Scientist: What is the target, and where does the binder sit?

Colleague: It is a plasmid stabilization system protein from Sphaerospermopsis, or possibly one domain of it. The site spans its first strand, the following helix and strands near its C-terminus. All structures and changes in binding here are predicted, not measured.

Scientist: The target sequence is: MNIAWTPKSLRSFKRLIRKYPNLRPLIEQTLLQLAEDPFYPSLRTHKLKGELANVWSCSIDYNYRILFEFVENTEDQQEAILLLNLGTHDEVY

The starting minibinder, 90 residues long, is: MVRLRFYAKFIGIFSINGVSAKAKDVKLISSTGDVSVINGLVIASFKSDNPVEVEVEVSEEELEEVIEYSRELLKAFSDDPDDKYEIEVQ

Modelled complex:
């Protein structure tokens, strides 16, 4: 499954790796796993409730999350993951 | 509709959007790489340093937003001094 970025998720990514360079390989590993199987157990992927319905969350580690949505064509059944934001729990919600 | 050409060459193995806009009226015209258009997103996947060239049509109403979104995206992916990207209205 392809990963697509938004300007916001890219800005968040750049901010995190500038401040915490050691997070870069961990984020990249998480994105590879998310692309392979978004419901792989260690990701702890879950759908958000309320105003953020259609937004999903997965874990980079115990502190950091990725928010994303699934994007698909109904005719072709092609899917992508659109990254909405990355950061700590308080930063992304 | 206005035609845009995107060109990107990124050094690395990270899968990226080579050309992307979340827009209502985006149509893929041609590409040189593994490119998909999904619900207004143009998604290019890289597994090597090969350049990707993509040509799309977008509405005049969305043109500036698509260019700015794509420029910010491509610029943010550009980490290596040998990375190169262009956006051209045709």
């Amino acid at each position: 499954m392809n990963i697509a970025w938004t300007p916001k998720s890219l800005r968040s990514f750049k901010r995190l790796i500038r401040k915490y360079p050691n997070l870069r390989p961990l984020i990249e590993q998480t994105l590879l796993q998310l692309a392979e199987d978004p419901f792989y157990p260690s990701l702890r992927t879950h759908k958000l409730k309320g105003e953020l319905a259609n937004v999903w969350s997965c874990s980079i580690d115990y502190n950091y999350r990725i928010l994303f949505e699934f994007v698909e064509n109904t005719e072709d059944q092609q899917e992508a993951i659109l990254l909405l934001n990355l950061g700590t729990h308080d930063e992304v919600y | 509709m206005v035609r845009l050409r995107f060109y990107a060459k990124f050094i690395g193995i990270f899968s990226i959007n080579g050309v992307s806009a979340k827009a209502k009226d985006v149509k893929l015209i041609s590409s040189t790489g593994d490119v998909s258009v999904i619900n207004g997103l143009v998604i290019a996947s890289f597994k090597s340093d090969n350049p990707v060239e993509v040509e799309v049509e977008v509405s005049e109403e969305e043109l500036e937003e698509v260019i700015e979104y794509s420029r910010e995206l491509l610029k943010a992916f550009s980490d290596d001094p040998d990375d190169k990207y262009e956006i051209e209205v045709q």

In the first candidate, binder Leu41, which rests against target Val71 and Leu82, becomes His. Is the predicted binding stronger or weaker?

Colleague: Weaker. No reliable pose emerges, so contacts cannot explain the loss. The starting design remains our baseline.

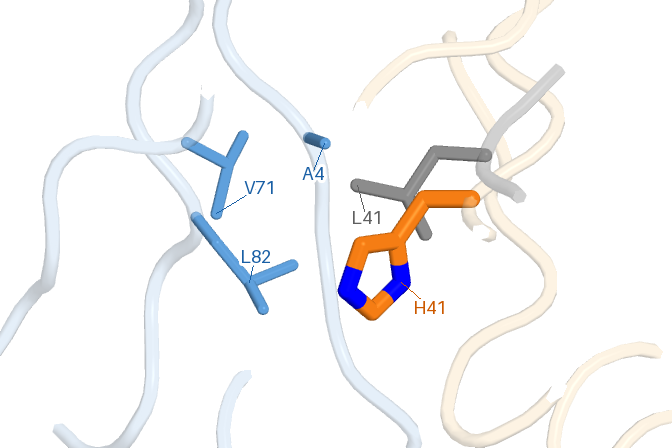
Leu41 to His is shown with the old side chain gray, the new one orange, and target Ala4, Val71 and Leu82 blue. Here and below, any dashes link polar atoms that lie close in one sampled model; the text counts only contacts that most of the models share.

Scientist: Next come Gly12 to Asn, in a loop without steady target contact, and Ser20 to Ile, where the serine grazes target Trp5. Is affinity expected to rise or fall?

Colleague: Predicted affinity rises greatly, making this the baseline. Neither new residue steadily touches the target, but binder Asn17 and Val19 now form backbone hydrogen bonds with target Trp5, and Asn17 also bonds to the backbone of target Ile3. A few packing contacts disappear elsewhere. The binder's second strand seems to pair better with the target's first, though neither substitution can take sole credit.

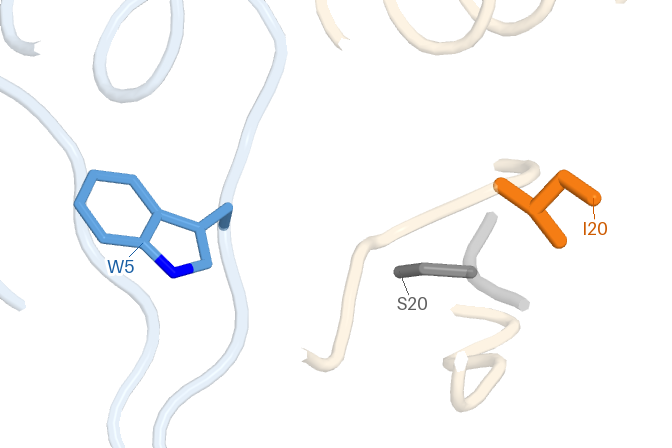
Ser20 to Ile is shown with target Trp5.

Scientist: Gly18, in that binder strand, just brushes target Trp5. Is Gly18 to Gln predicted to bind more strongly?

Colleague: No, far more weakly. Gln lies against Trp5, but binder Asn17 loses its bonds to target Ile3 and Trp5, and neighboring contacts rearrange. A side chain here probably disturbs the strand's fit.

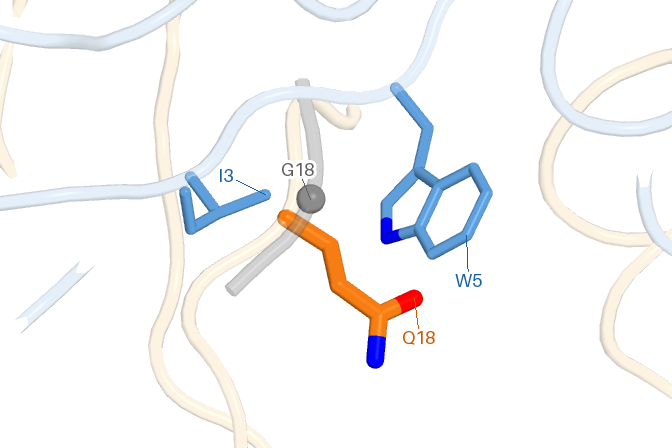
Gly18 to Gln is shown with target Ile3 and Trp5, the old binder overlaid on the new pose.

Scientist: Take Asn17 to Met with Ile38 to Leu. Besides its hydrogen bonds, Asn17 touches target Ala4, while Ile38, in the fourth strand, covers target Val71, Glu72, Asn73, Gln78 and Glu79. Is the pair a predicted improvement or a liability?

Colleague: A liability. Met keeps the backbone bond to target Trp5 but lacks the Ile3 bond, and Leu loses target Glu72 and Glu79. Either the missing polar group or the altered branching could be responsible.

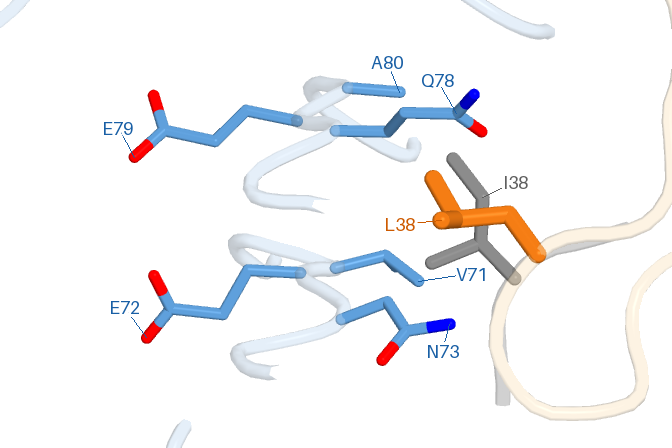
Ile38 to Leu is shown with target Val71, Glu72, Asn73, Gln78 and Glu79.

Scientist: Would you label Asn17 to Val alone, beside target Ile3, Ala4 and Trp5, a predicted gain, loss or neutral?

Colleague: A large loss. Val retains the Ala4 and Trp5 contacts, but its side chain cannot hydrogen-bond to Ile3, which suggests that the Asn amide matters. Binder Ala76 also loses touch with target Leu10.

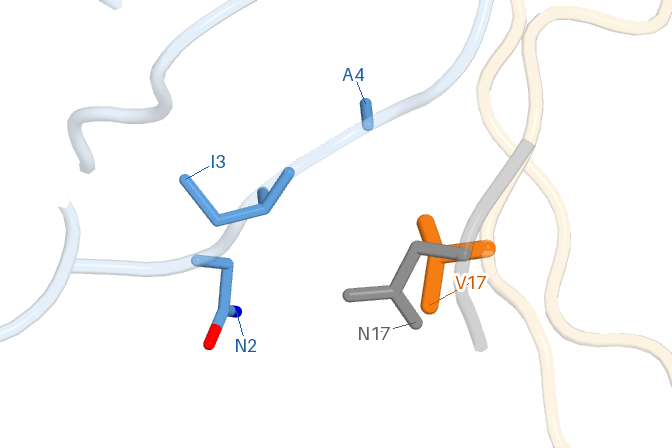
Asn17 to Val is shown with target Asn2, Ile3 and Ala4.

Scientist: Consider Gly18 to Phe, again at the glycine skimming target Trp5. Does it raise, lower or preserve computed binding?

Colleague: It lowers it sharply. The ring meets Trp5, while binder Ala76 loses target Leu10. Both a polar and an aromatic replacement add contact yet fare badly, so space is probably the constraint.

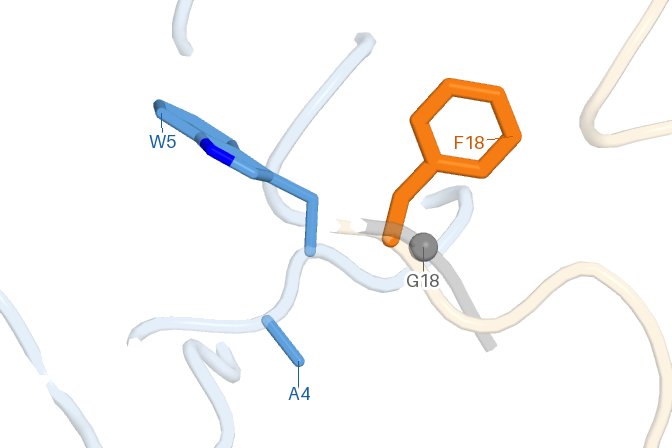
Gly18 to Phe is shown with target Ala4 and Trp5.

Scientist: Now Asn17 to Lys accompanies Ile38 to Val, changing the residues that bond to target Ile3 and cover the target's Val71 patch. Is this a stronger or weaker binder in the predictions?

Colleague: Weaker. Lys touches target Asn2 and Ala4 without bonding to Ile3, and the shorter Val no longer reaches target Gln78 or Glu79. Both losses may contribute.

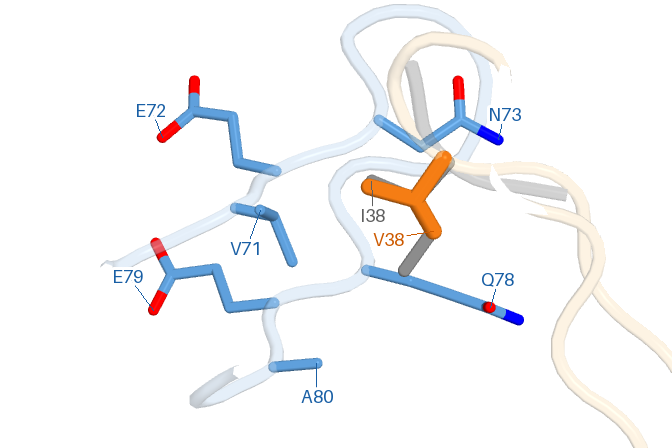
Ile38 to Val is shown with target Val71, Glu72, Asn73, Gln78 and Glu79.

Scientist: Binder Val19 pairs its backbone with target Trp5. Does Val19 to Trp gain or lose predicted affinity?

Colleague: It loses a great deal. The backbone bond disappears, and the new Trp contacts target Leu82, which binder Leu41 no longer touches. The bulky ring may pull the strand out of alignment.

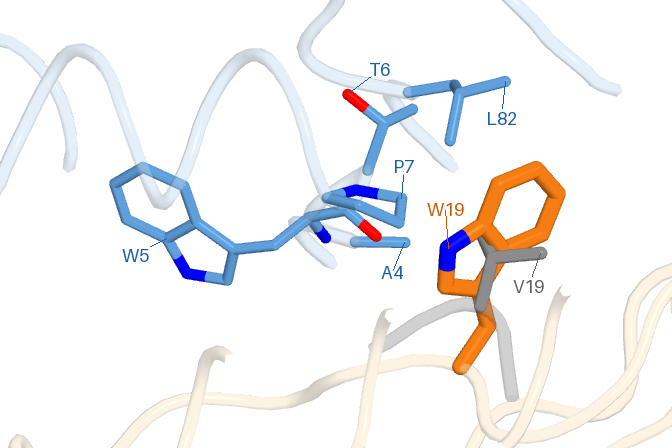
Val19 to Trp is shown with target Ala4, Trp5, Thr6, Pro7 and Leu82.

Scientist: What about Asn17 to Trp with Ile38 to Ala, again facing target Ile3 and the Val71 patch? Does that help or hurt modelled binding?

Colleague: It hurts. Trp lies against target Asn2 and Ala4 but lacks the Ile3 bond, and Ala reaches only Val71. A new backbone bond between binder Val37 and target Thr74 apparently cannot compensate.

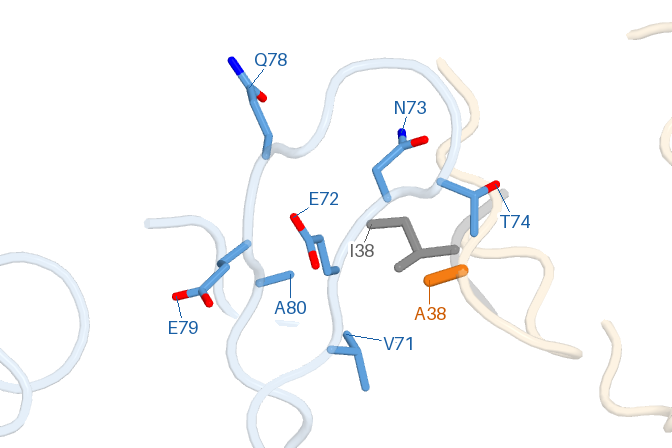
Ile38 to Ala is shown with target Val71 through Thr74 and Gln78 through Ala80.

Scientist: Another candidate combines Asn17 to Tyr, at the bond to target Ile3, with Leu73 to Tyr, where the binder's helix touches target Thr6 and Pro7. Is the prediction gain, loss or neutral?

Colleague: Loss. Tyr73 contacts target Pro7 and Leu10, while Tyr17 gives up the Ile3 bond. That missing bond is a plausible cause, leaving the effect of Tyr73 itself unknown.

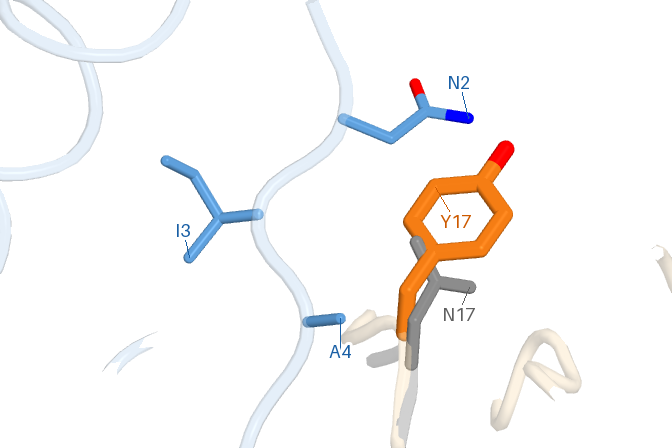
Asn17 to Tyr is shown with target Asn2, Ile3 and Ala4.

Scientist: Consider Asn17 to Ile with Glu72 to Asn. Asn17 bonds to the target's first strand, and binder Glu72 touches target Pro7 and forms a salt bridge with target Arg11. Is expected binding raised, lowered or preserved?

Colleague: Lowered greatly, with no dependable pose to inspect. Removing both an amide and a complementary charge might loosen strand and helix together, but their effects cannot be separated.

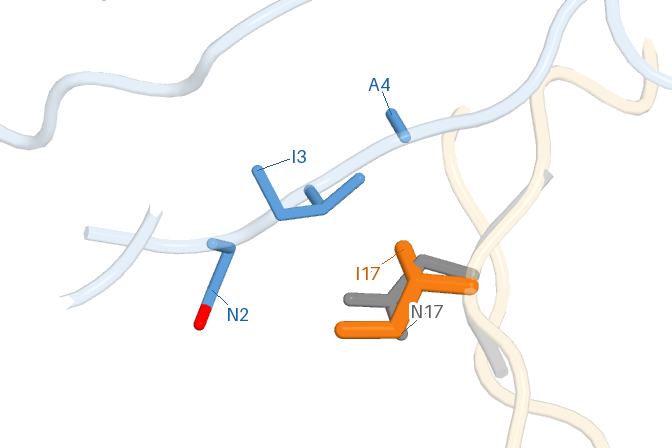
Asn17 to Ile is shown with target Asn2, Ile3 and Ala4.

Scientist: Next is Phe14 to Pro with Leu41 to His. Phe14, in a loop, touches target Arg24, and Leu41 touches target Val71 and Leu82. Is predicted binding stronger or weaker?

Colleague: Stronger, and both substitutions enter the baseline. Pro has no steady target contact and His keeps only Leu82, so the contacts do not explain the gain. Proline might stiffen the loop. Although His41 alone hurt the starting design, the background has since changed, so Pro14 cannot be assigned the credit.

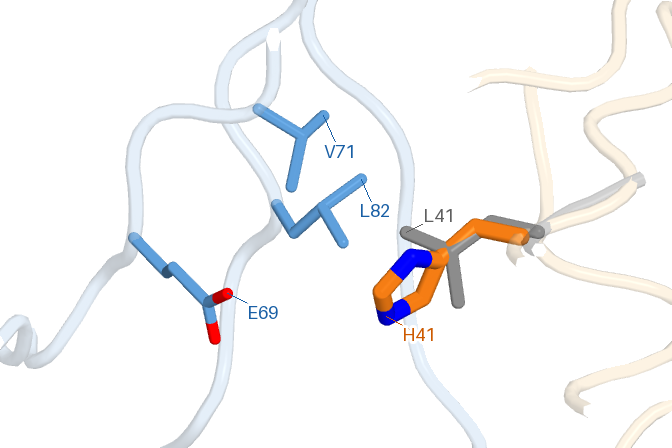
Leu41 to His is shown with target Glu69, Val71 and Leu82.

Scientist: Binder Ala76 touches target Leu10 and bonds through its backbone to target Lys14, which also forms a salt bridge with binder Asp79. Is Ala76 to Val with Asp79 to Trp predicted to bind more strongly?

Colleague: No, it appears comparable, so the baseline stays. Val adds contact with target Arg11, and Trp lies against target Lys14 and Ile17. The extra packing may simply offset the lost salt bridge.

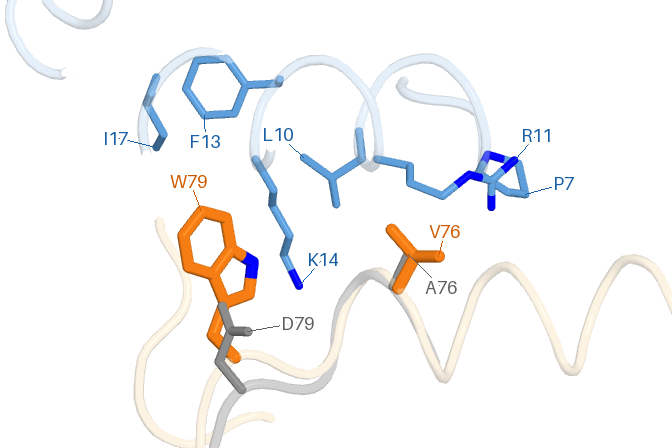
Ala76 to Val and Asp79 to Trp are shown with target Leu10, Arg11, Lys14 and Ile17.

Scientist: Binder Asn50 sits in a loop with no lasting target contact. Is Asn50 to Glu a predicted improvement or a liability?

Colleague: Neither; it is about neutral and is not kept. Glu also stays clear of the target, which probably explains the indifference, although binder Ser36 gains a hydrogen bond to target Gln78.

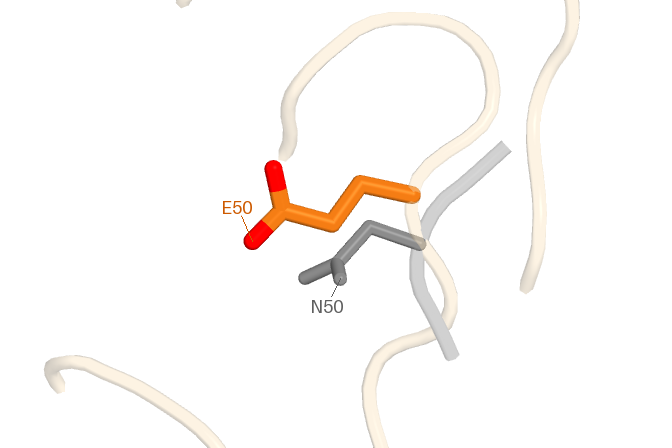
Asn50 to Glu is shown with no target residue near enough to draw.

Scientist: How would you label Ile38 to Glu with Tyr69 to Gln? Ile38 covers the target's Val71 patch, and Tyr69, in the binder's helix, rests on target Pro7.

Colleague: A large predicted loss, with no trustworthy pose. Glu would put a negative charge near target Glu72 and Glu79, while Gln would remove an aromatic face from Pro7. Either could be costly.

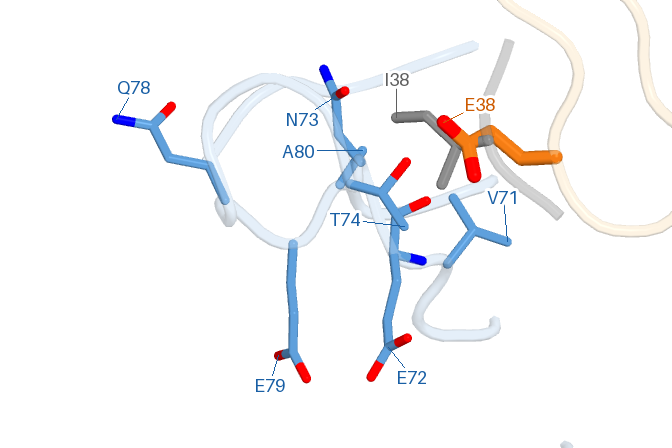
Ile38 to Glu is shown with target Val71 through Thr74 and Gln78 through Ala80.

Scientist: Consider Phe77 to Leu, where the binder's helix meets target Leu10. Does it raise, lower or preserve predicted binding?

Colleague: It raises it, and the substitution is kept. Leu77 still touches Leu10, and binder Leu73 now joins it there. The smaller hydrophobic side chain probably lets the helices fit together more closely.

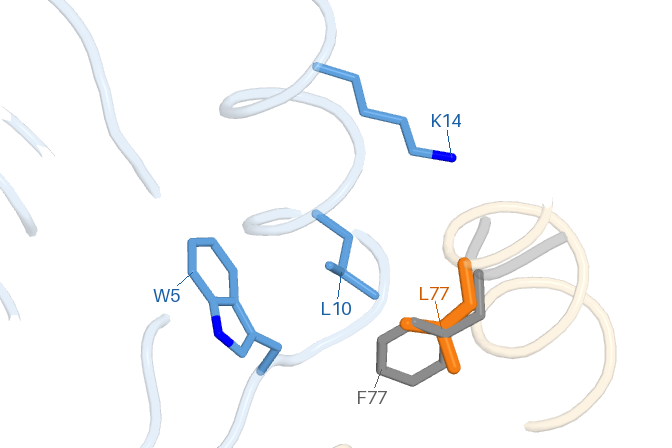
Phe77 to Leu is shown with target Trp5, Leu10 and Lys14.

Scientist: Which candidate is best overall?

Colleague: That one, which carries Gly12 to Asn, Phe14 to Pro, Ser20 to Ile, Leu41 to His and Phe77 to Leu. Its predicted binding is far better than the starting design's, and its interface is modelled with confidence.

Its sequence is: MVRLRFYAKFINIPSINGVIAKAKDVKLISSTGDVSVINGHVIASFKSDNPVEVEVEVSEEELEEVIEYSRELLKALSDDPDDKYEIEVQ

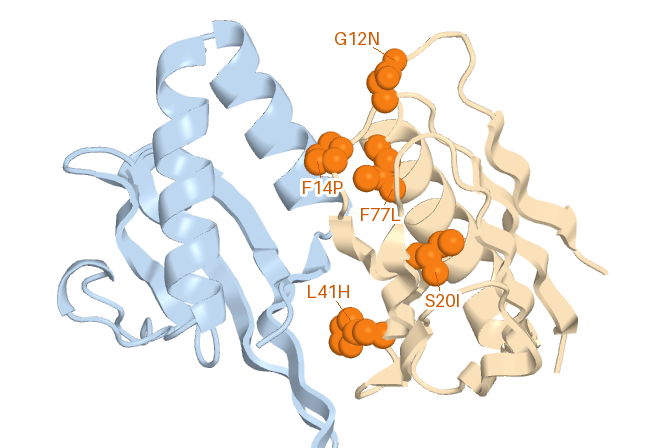
The final complex has the target in pale blue, the binder in pale orange and side chains differing from the start as orange spheres.

Scientist: So what does this target want from a binder?

Colleague: The predictions favor a binder strand paired with the target's first strand. Ile16 rests on target Trp5, Asn17 offers an amide to the backbone of target Ile3, Gly18 leaves room, and Val19 keeps its backbone bond to Trp5. Asn12 with Ile20 appears to support this pairing indirectly, while Pro14 with His41 is favored as a pair for unclear reasons.

They also favor isoleucine at binder position 38, spanning the target's Val71 patch, and a hydrophobic helix face of Tyr69, Leu73, Ala76 and Leu77 against target Pro7 and Leu10. Beside that face, binder Asp79 complements target Lys14, though its salt bridge appears replaceable.

The clearest things to avoid in the binder are losing the Asn17 amide and adding bulk at positions 18 or 19, even when that creates new contacts. Shrinking, reshaping or charging Ile38 also looks unfavorable, although that evidence comes only from paired substitutions.